Reshaping a nanobody against a plant NAD(P)-binding domain

The target is an NAD(P)-binding domain-containing protein from flowering plants (Mesangiospermae), possibly only one domain of it. Every structure and outcome here is a prediction model's presumably sensible estimate, and none has been measured.

Target sequence: MSGKVVCVTGASGYIASWLVKLLLQKGYAVKGSVRDPEEPKKTEHLRQLEGANERLHLLKGNLLEGFI

Starting nanobody: QVQLQESGGGLVQAGGSLRLSCAASGRTISDYSMAWFRQTPGKEREFVAAIDWSSGAELYADSVKGRLTISRGNAKNTVSLQMNVLKPDDTAVYYCAAEREAGGRIEEYWGQGTQVTVSS

The two are predicted to dock like this:
């Protein structure tokens, strides 16, 4: 259960942000794709989520295409 | 363009059930995450449930967990919300939403909403 990784594309999107939040709450590690992981306006709401410091990894968009 | 149309809303007694459906047209929704939100007048839109397109994970707000079930019918290009053991607090307009990332942009589409009214 814990230690499983879920990929969420377009993680800064409205629906995707809810998915990231709830997956972190369930103990998953999350790899989220965003256009620019260094753009605070699009990512700060994700990085502030409970569990994000330990289990959220934001990646530039195309880096998730080969995931799984 | 994706167009979303909700159906299945109505008046129901507390403890009853409803099944909402969201039909998508314009494009297939197999690579979109799908969600249901609800809103009552004067309050912010509340997350209800979602399915992540890539993992298939189904996620629910705590207030509806165990009572509502989201499901996806990709062959029919639909998403549904089965609503059981309804409470007056579930009264709201329910919105279907679809979202994906394409070319670095977030594409986000919303239906017009369907009213669910739960009488005590």

Numbering runs sequentially along each chain rather than following an antibody scheme. The nanobody sits against a target helix that begins at Tyr14. Its CDR3 residue Glu99 hydrogen bonds to the backbone of target Tyr14, Ile15 and Ala16, while its Glu101 and Ile106 meet the preceding glycine-rich loop. Framework residues Phe37, Phe47 and Trp110 together cover target Tyr14, Trp18 and Leu22. In CDR2, Trp53 hydrogen bonds to target Thr9, and Leu59 lies across target Leu19, Leu22, Leu23 and Lys26. Each trial changes the parent sequence, meaning the best nanobody so far.

Trial 1. What does E101D/E108R in CDR3 do?

Prediction: The modelled interaction gets stronger, and both changes are kept. The shorter Asp101 stays against target Gly10 and adds a hydrogen bond to its backbone. Arg108 rests on target Tyr14, which Glu108 only grazed. Arginine often suits aromatic rings, but either change could supply the gain.

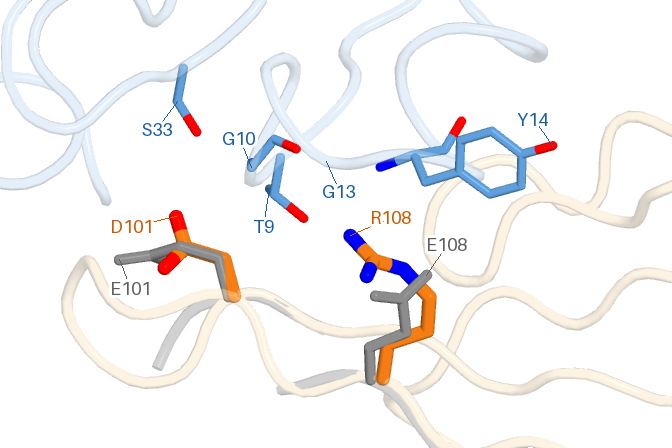
E101D/E108R near target Gly10 and Tyr14, with old side chains gray, new ones orange and target residues blue. Throughout, dashed lines are the polar contacts of just the one model drawn; only those that persist from model to model count as bonds in the text.

Trial 2. How does A50M/R108I fare?

Prediction: It ranks far worse, so the parent sequence stands. Met50 in CDR2 reaches target Ile15 and Leu19, and Ile108 still meets target Tyr14. However, binder Leu59 loses target Leu23 and Lys26, suggesting that the pair shifts the nanobody on the helix.

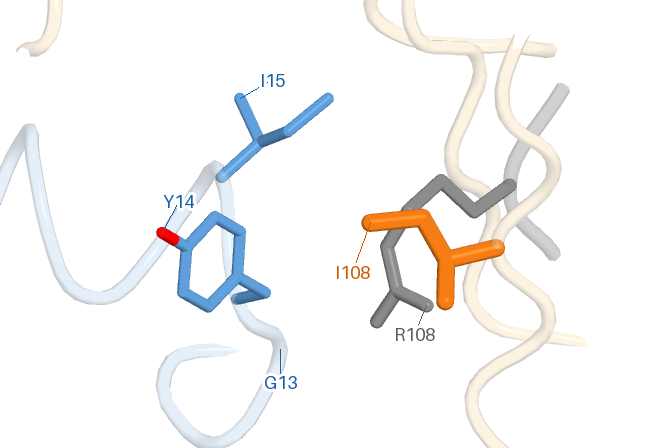
R108I beside target Gly13, Tyr14 and Ile15.

Trial 3. What follows from D52M/R108W?

Prediction: Predicted affinity falls steeply. In the parent sequence, Asp52 contacts target Leu19 and Arg108 contacts target Tyr14. The variant cannot be placed reliably, so there are no new contacts to explain the loss.

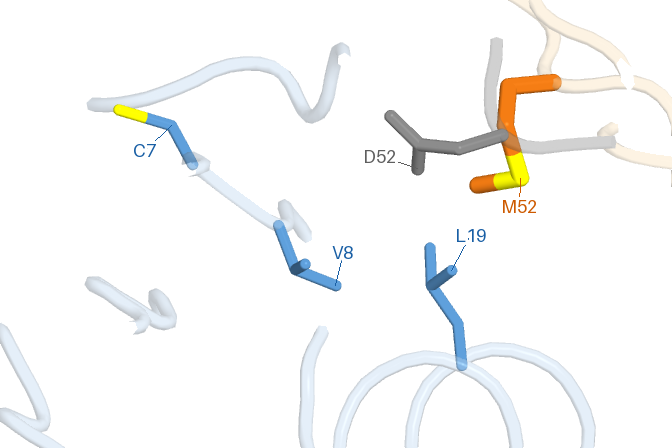
D52M with target Cys7, Val8 and Leu19.

Trial 4. What is the effect of S55G/L59P in CDR2?

Prediction: The modelled interface deteriorates badly, leaving the binding position uncertain. Ser55 only brushed target Val6, whereas Leu59 covered the target's leucine patch. Proline reaches less far and constrains the backbone, while glycine loosens it, so either could disturb this region.

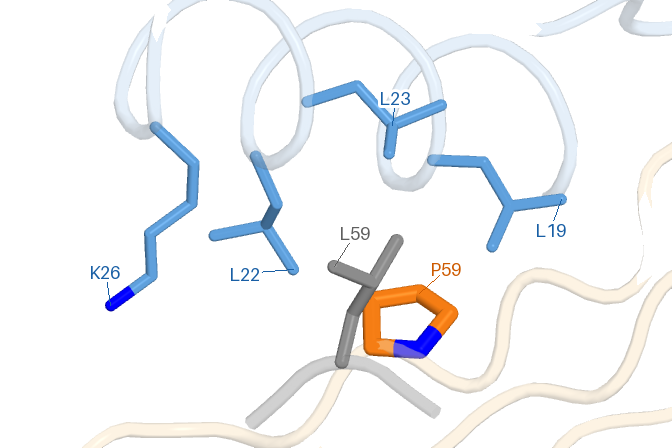
L59P facing target Leu19, Leu22, Leu23 and Lys26.

Trial 5. How does the design respond to E99F/D101L?

Prediction: Predicted affinity decreases greatly, and no dependable arrangement emerges. Both acids hydrogen bonded to the target backbone, which these hydrocarbon side chains cannot do. The first turn of a helix exposes backbone NH groups, so losing Glu99 probably leaves them without a partner.

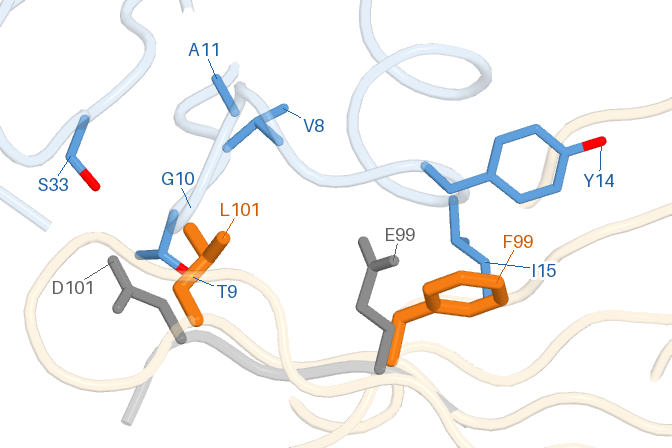
E99F/D101L laid onto the earlier design's pose, near target Gly10, Tyr14 and Ile15.

Trial 6. What happens with D52M/S54N?

Prediction: Predicted affinity rises, and this becomes the parent sequence. Met52 keeps target Leu19 and adds target Val6, plausibly suiting this nonpolar surface better than a charged aspartate. Binder Phe37 gains target Ile15, although Asn54 here lacks the hydrogen bond Ser54 made to the backbone of target Cys7. Since D52M also appears in trial 3, R108W is the likelier cause of that loss.

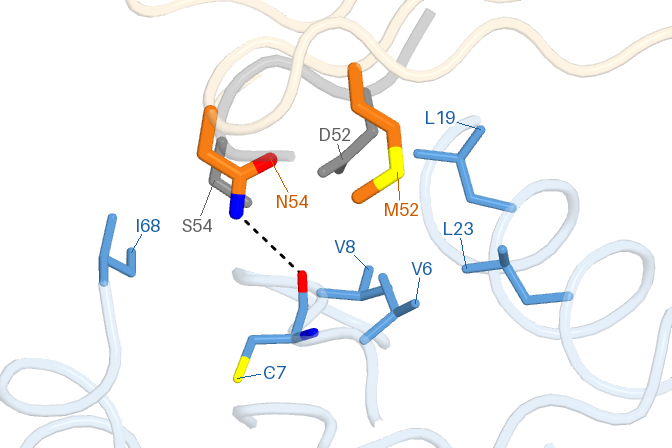
D52M/S54N among target Val6, Cys7, Val8 and Leu19.

Trial 7. Where does S33G/R108M rank?

Prediction: It ranks much worse than the parent sequence. Position 33 in CDR1 has little contact before or after, and Met108 touches target Ile15 as well as Tyr14. Losses elsewhere may outweigh that: binder Phe37 leaves target Ile15, Met52 leaves target Val6, and Trp53 loses its hydrogen bond to target Thr9.

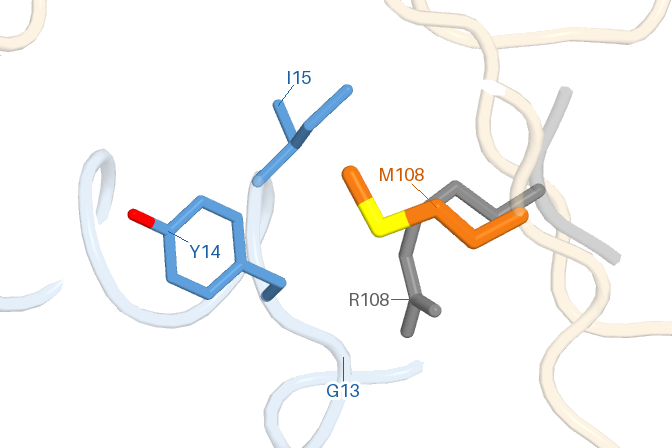
R108M alongside target Gly13, Tyr14 and Ile15.

Trial 8. What does A97S/I106P do in CDR3?

Prediction: The modelled interaction gets far weaker. Ser97, like alanine, only skims target Ile15. Ile106 lay against target Gly10 and Gly13, whose lack of side chains allows a close approach, but Pro106 holds no lasting contact. Uncovering that loop probably matters, and binder Phe37, Met52 and Leu59 also lose some packing.

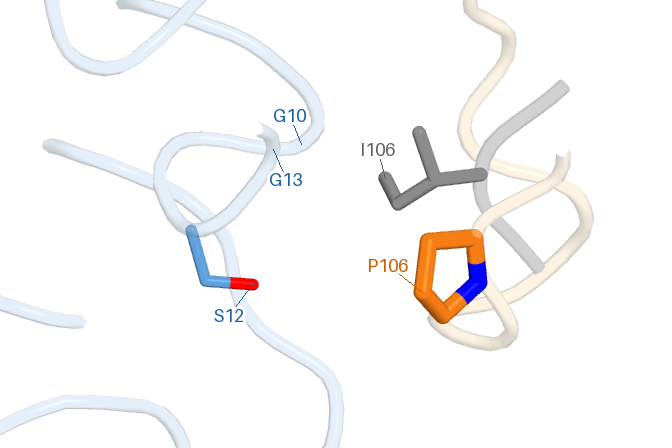
I106P by target Gly10, Ser12 and Gly13.

Trial 9. What comes of S33D/A57M?

Prediction: The modelled interface improves, and both changes carry forward. Ala57 in CDR2 had no stable contact, whereas methionine reaches target Val6, Leu23 and Tyr28. Asp33 settles against target Leu19. Binder Lys65 is no longer near the similarly charged target Lys26, though Asp101 loses its hydrogen bond to target Gly10. Wider hydrophobic coverage is a plausible explanation, but neither change is tested alone.

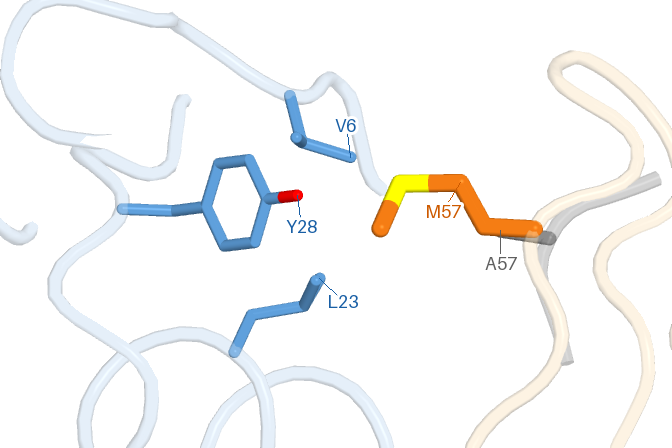
A57M with target Val6, Leu23 and Tyr28.

Trial 10. How does A50F/W53A compare?

Prediction: There is a large fall in predicted affinity. Phe50 gains packing against target Ile15 and Leu19, but removing the Trp53 ring costs the hydrogen bond to target Thr9 and contact with target Ile68. A bond from binder Asn54 to the target Cys7 backbone, present in the current parent sequence, also disappears. As in trial 2, bulk at position 50 may displace its neighbours.

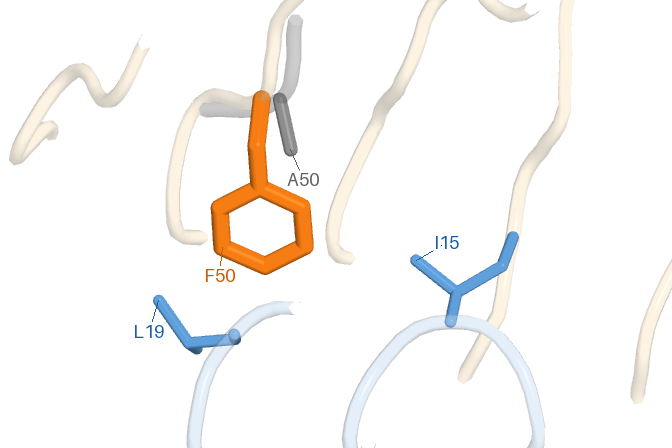
A50F next to target Ile15 and Leu19.

Trial 11. What is the result of D33K/R108L?

Prediction: Predicted affinity decreases. Lys33 hydrogen bonds to target Thr9 and contacts target Ile15, Ala16 and Leu19, while Leu108 meets target Tyr14 and Ile15. Yet binder Trp53 loses target Thr9 and Ile68, and binder Lys65 again approaches target Lys26. Lys33 may be taking over an existing interaction more than adding one.

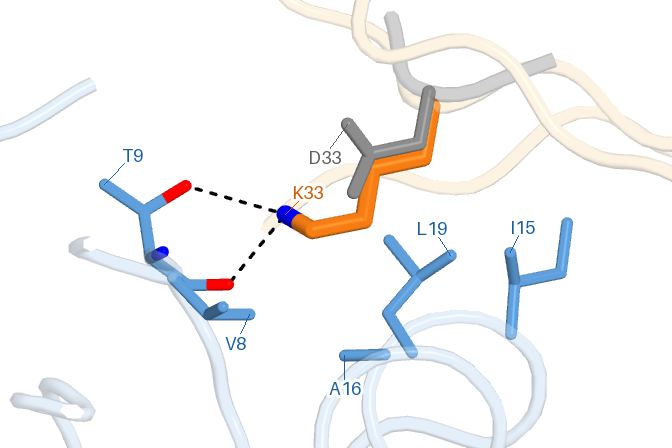
D33K amid target Thr9, Ile15, Ala16 and Leu19.

Trial 12. How does A98Y/G104H in CDR3 turn out?

Prediction: The variant ranks worse. Before and after, position 98 hardly reaches target Ile15, and position 104 hardly reaches target Arg35, so these contacts explain little. The effect may be indirect, since binder Ala35 loses target Ile15, Met52 loses target Leu19, and Trp53 loses its bond to target Thr9.

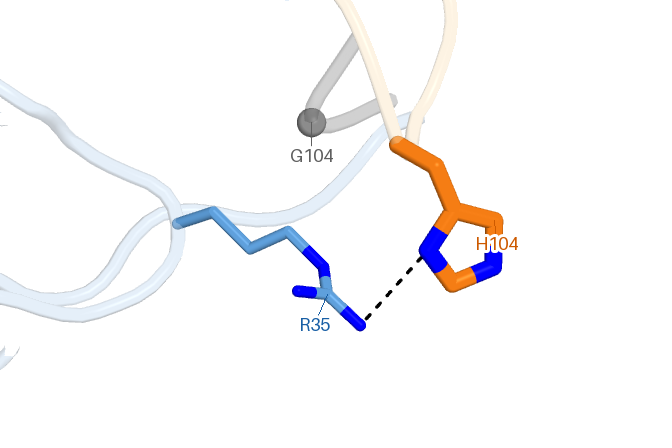
G104H near target Arg35, with the old binder laid onto the new pose.

Trial 13. What does L59P/R108Y bring?

Prediction: A much weaker modelled interaction results. Pro59 retains target Leu19 but gives up target Leu22, Leu23 and Lys26. Tyr108 does not maintain arginine's contact with target Tyr14. Coverage thus shrinks at both ends of the helix, which could account for the size of the drop.

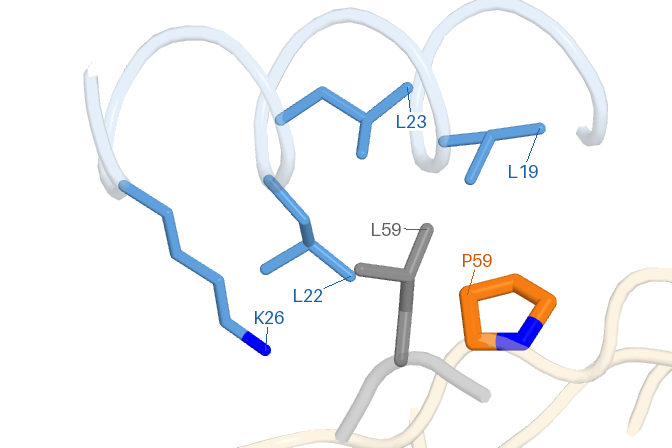
L59P opposite target Leu19, Leu22, Leu23 and Lys26.

Trial 14. What should be expected of L59I/E99W?

Prediction: Predicted affinity falls sharply, and the nanobody finds no convincing placement. Isoleucine keeps position 59 hydrophobic, though with different branching. Tryptophan is the more drastic change, putting a bulky ring where Glu99 accepted hydrogen bonds from the target helix, and is the likelier cause.

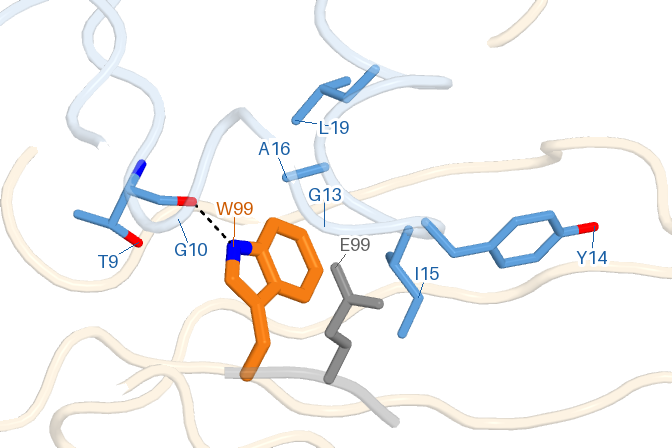
E99W at target Gly13, Tyr14, Ile15 and Ala16.

Trial 15. How does D33A/N54Q affect the complex?

Prediction: The modelled interface deteriorates. Ala33 makes only glancing contact with target Leu19, and Gln54 loses the hydrogen bond to the target Cys7 backbone, perhaps because its amide sits farther out. Binder Trp53 also parts from target Thr9 and Ile68.

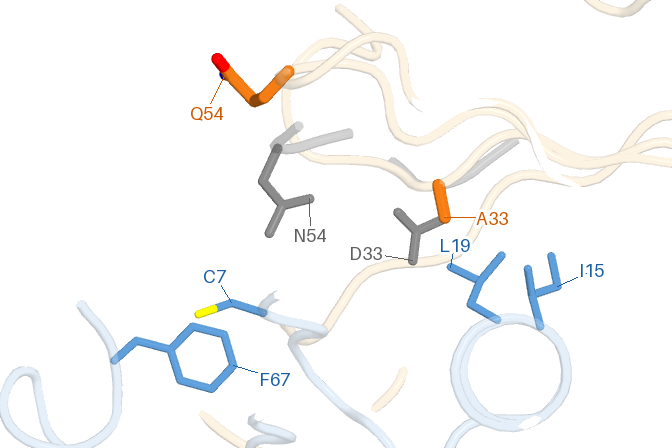
D33A/N54Q with target Cys7, Ile15, Leu19 and Phe67.

Trial 16. What happens with E99L/I106R?

Prediction: The design ranks far worse, with no trustworthy model of the complex. Leucine cannot reproduce the hydrogen bonds of Glu99, and arginine puts a long, charged side chain where Ile106 fitted against target Gly10 and Gly13. The result agrees with trials 5 and 14, although none isolates position 99.

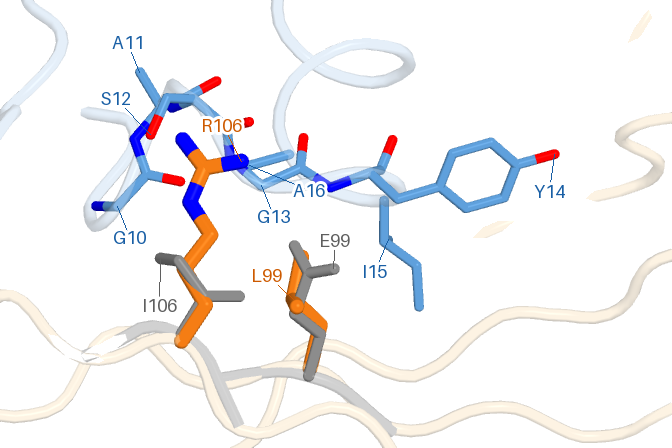
E99L/I106R laid onto the earlier design's pose, along target Gly10 through Ala16.

Trial 17. How does L59Y/R108F fare?

Prediction: Predicted affinity decreases by a wide margin. Tyr59 keeps target Leu19 and Leu23 but loses Leu22 and Lys26, while Phe108 contacts target Tyr14 and Ile15. Binder Asp62 gains a salt bridge to target Lys26, and Asp101 regains its bond to target Gly10. These apparently fail to compensate, as binder Asp33, Phe37 and Met52 all lose packing.

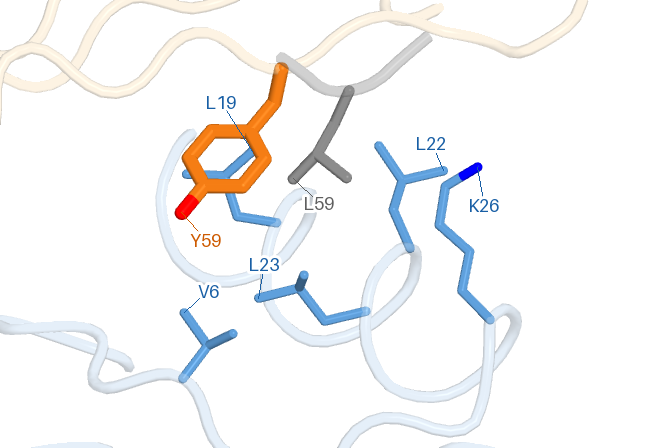
L59Y beside target Leu19, Leu22, Leu23 and Lys26.

The best design overall comes from trial 9 and carries S33D/D52M/S54N/A57M/E101D/E108R. It ranks far better than the start, and its interface is predicted with confidence.

Final nanobody: QVQLQESGGGLVQAGGSLRLSCAASGRTISDYDMAWFRQTPGKEREFVAAIMWNSGMELYADSVKGRLTISRGNAKNTVSLQMNVLKPDDTAVYYCAAERDAGGRIERYWGQGTQVTVSS

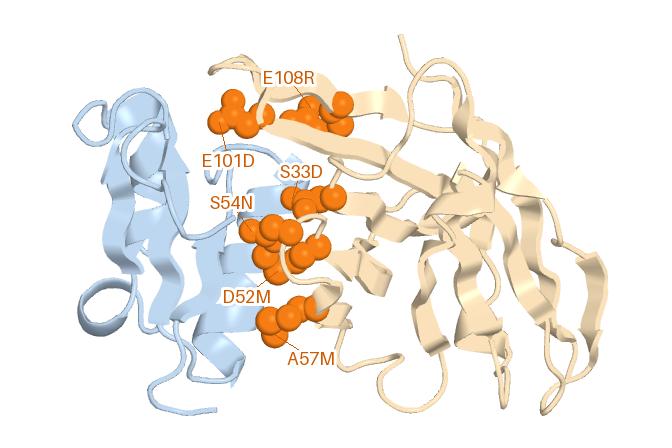
The whole final complex, with the target pale blue, the binder pale orange and side chains that differ from the start as orange spheres.

The predictions favor a binder that offers polar partners to the target's exposed backbone and nonpolar ones to its helix face. At the start of the helix, that means binder Glu99 accepting hydrogen bonds, with Asp101 and Ile106 against the glycine-rich loop. Arginine is favored at binder position 108, joining the framework aromatics that cover target Tyr14 and Trp18. Farther along, binder Leu59 and the flexible Met52 and Met57 cover the hydrophobic surface around target Val6, Leu19 and Leu23. Binder Trp53 and Asn54 supply hydrogen bonds to target Thr9 and Cys7, with Asp33 against target Leu19.

The predictions disfavor designs with hydrophobic replacements at binder positions 99 or 108, proline at 59 or 106, other substitutes tried for Leu59, added bulk at 50, or loss of Trp53. Because the changes come in pairs, these preferences for individual positions remain inferences. Throughout, a new local contact is a poor guide to predicted affinity when established contacts elsewhere are lost along with it.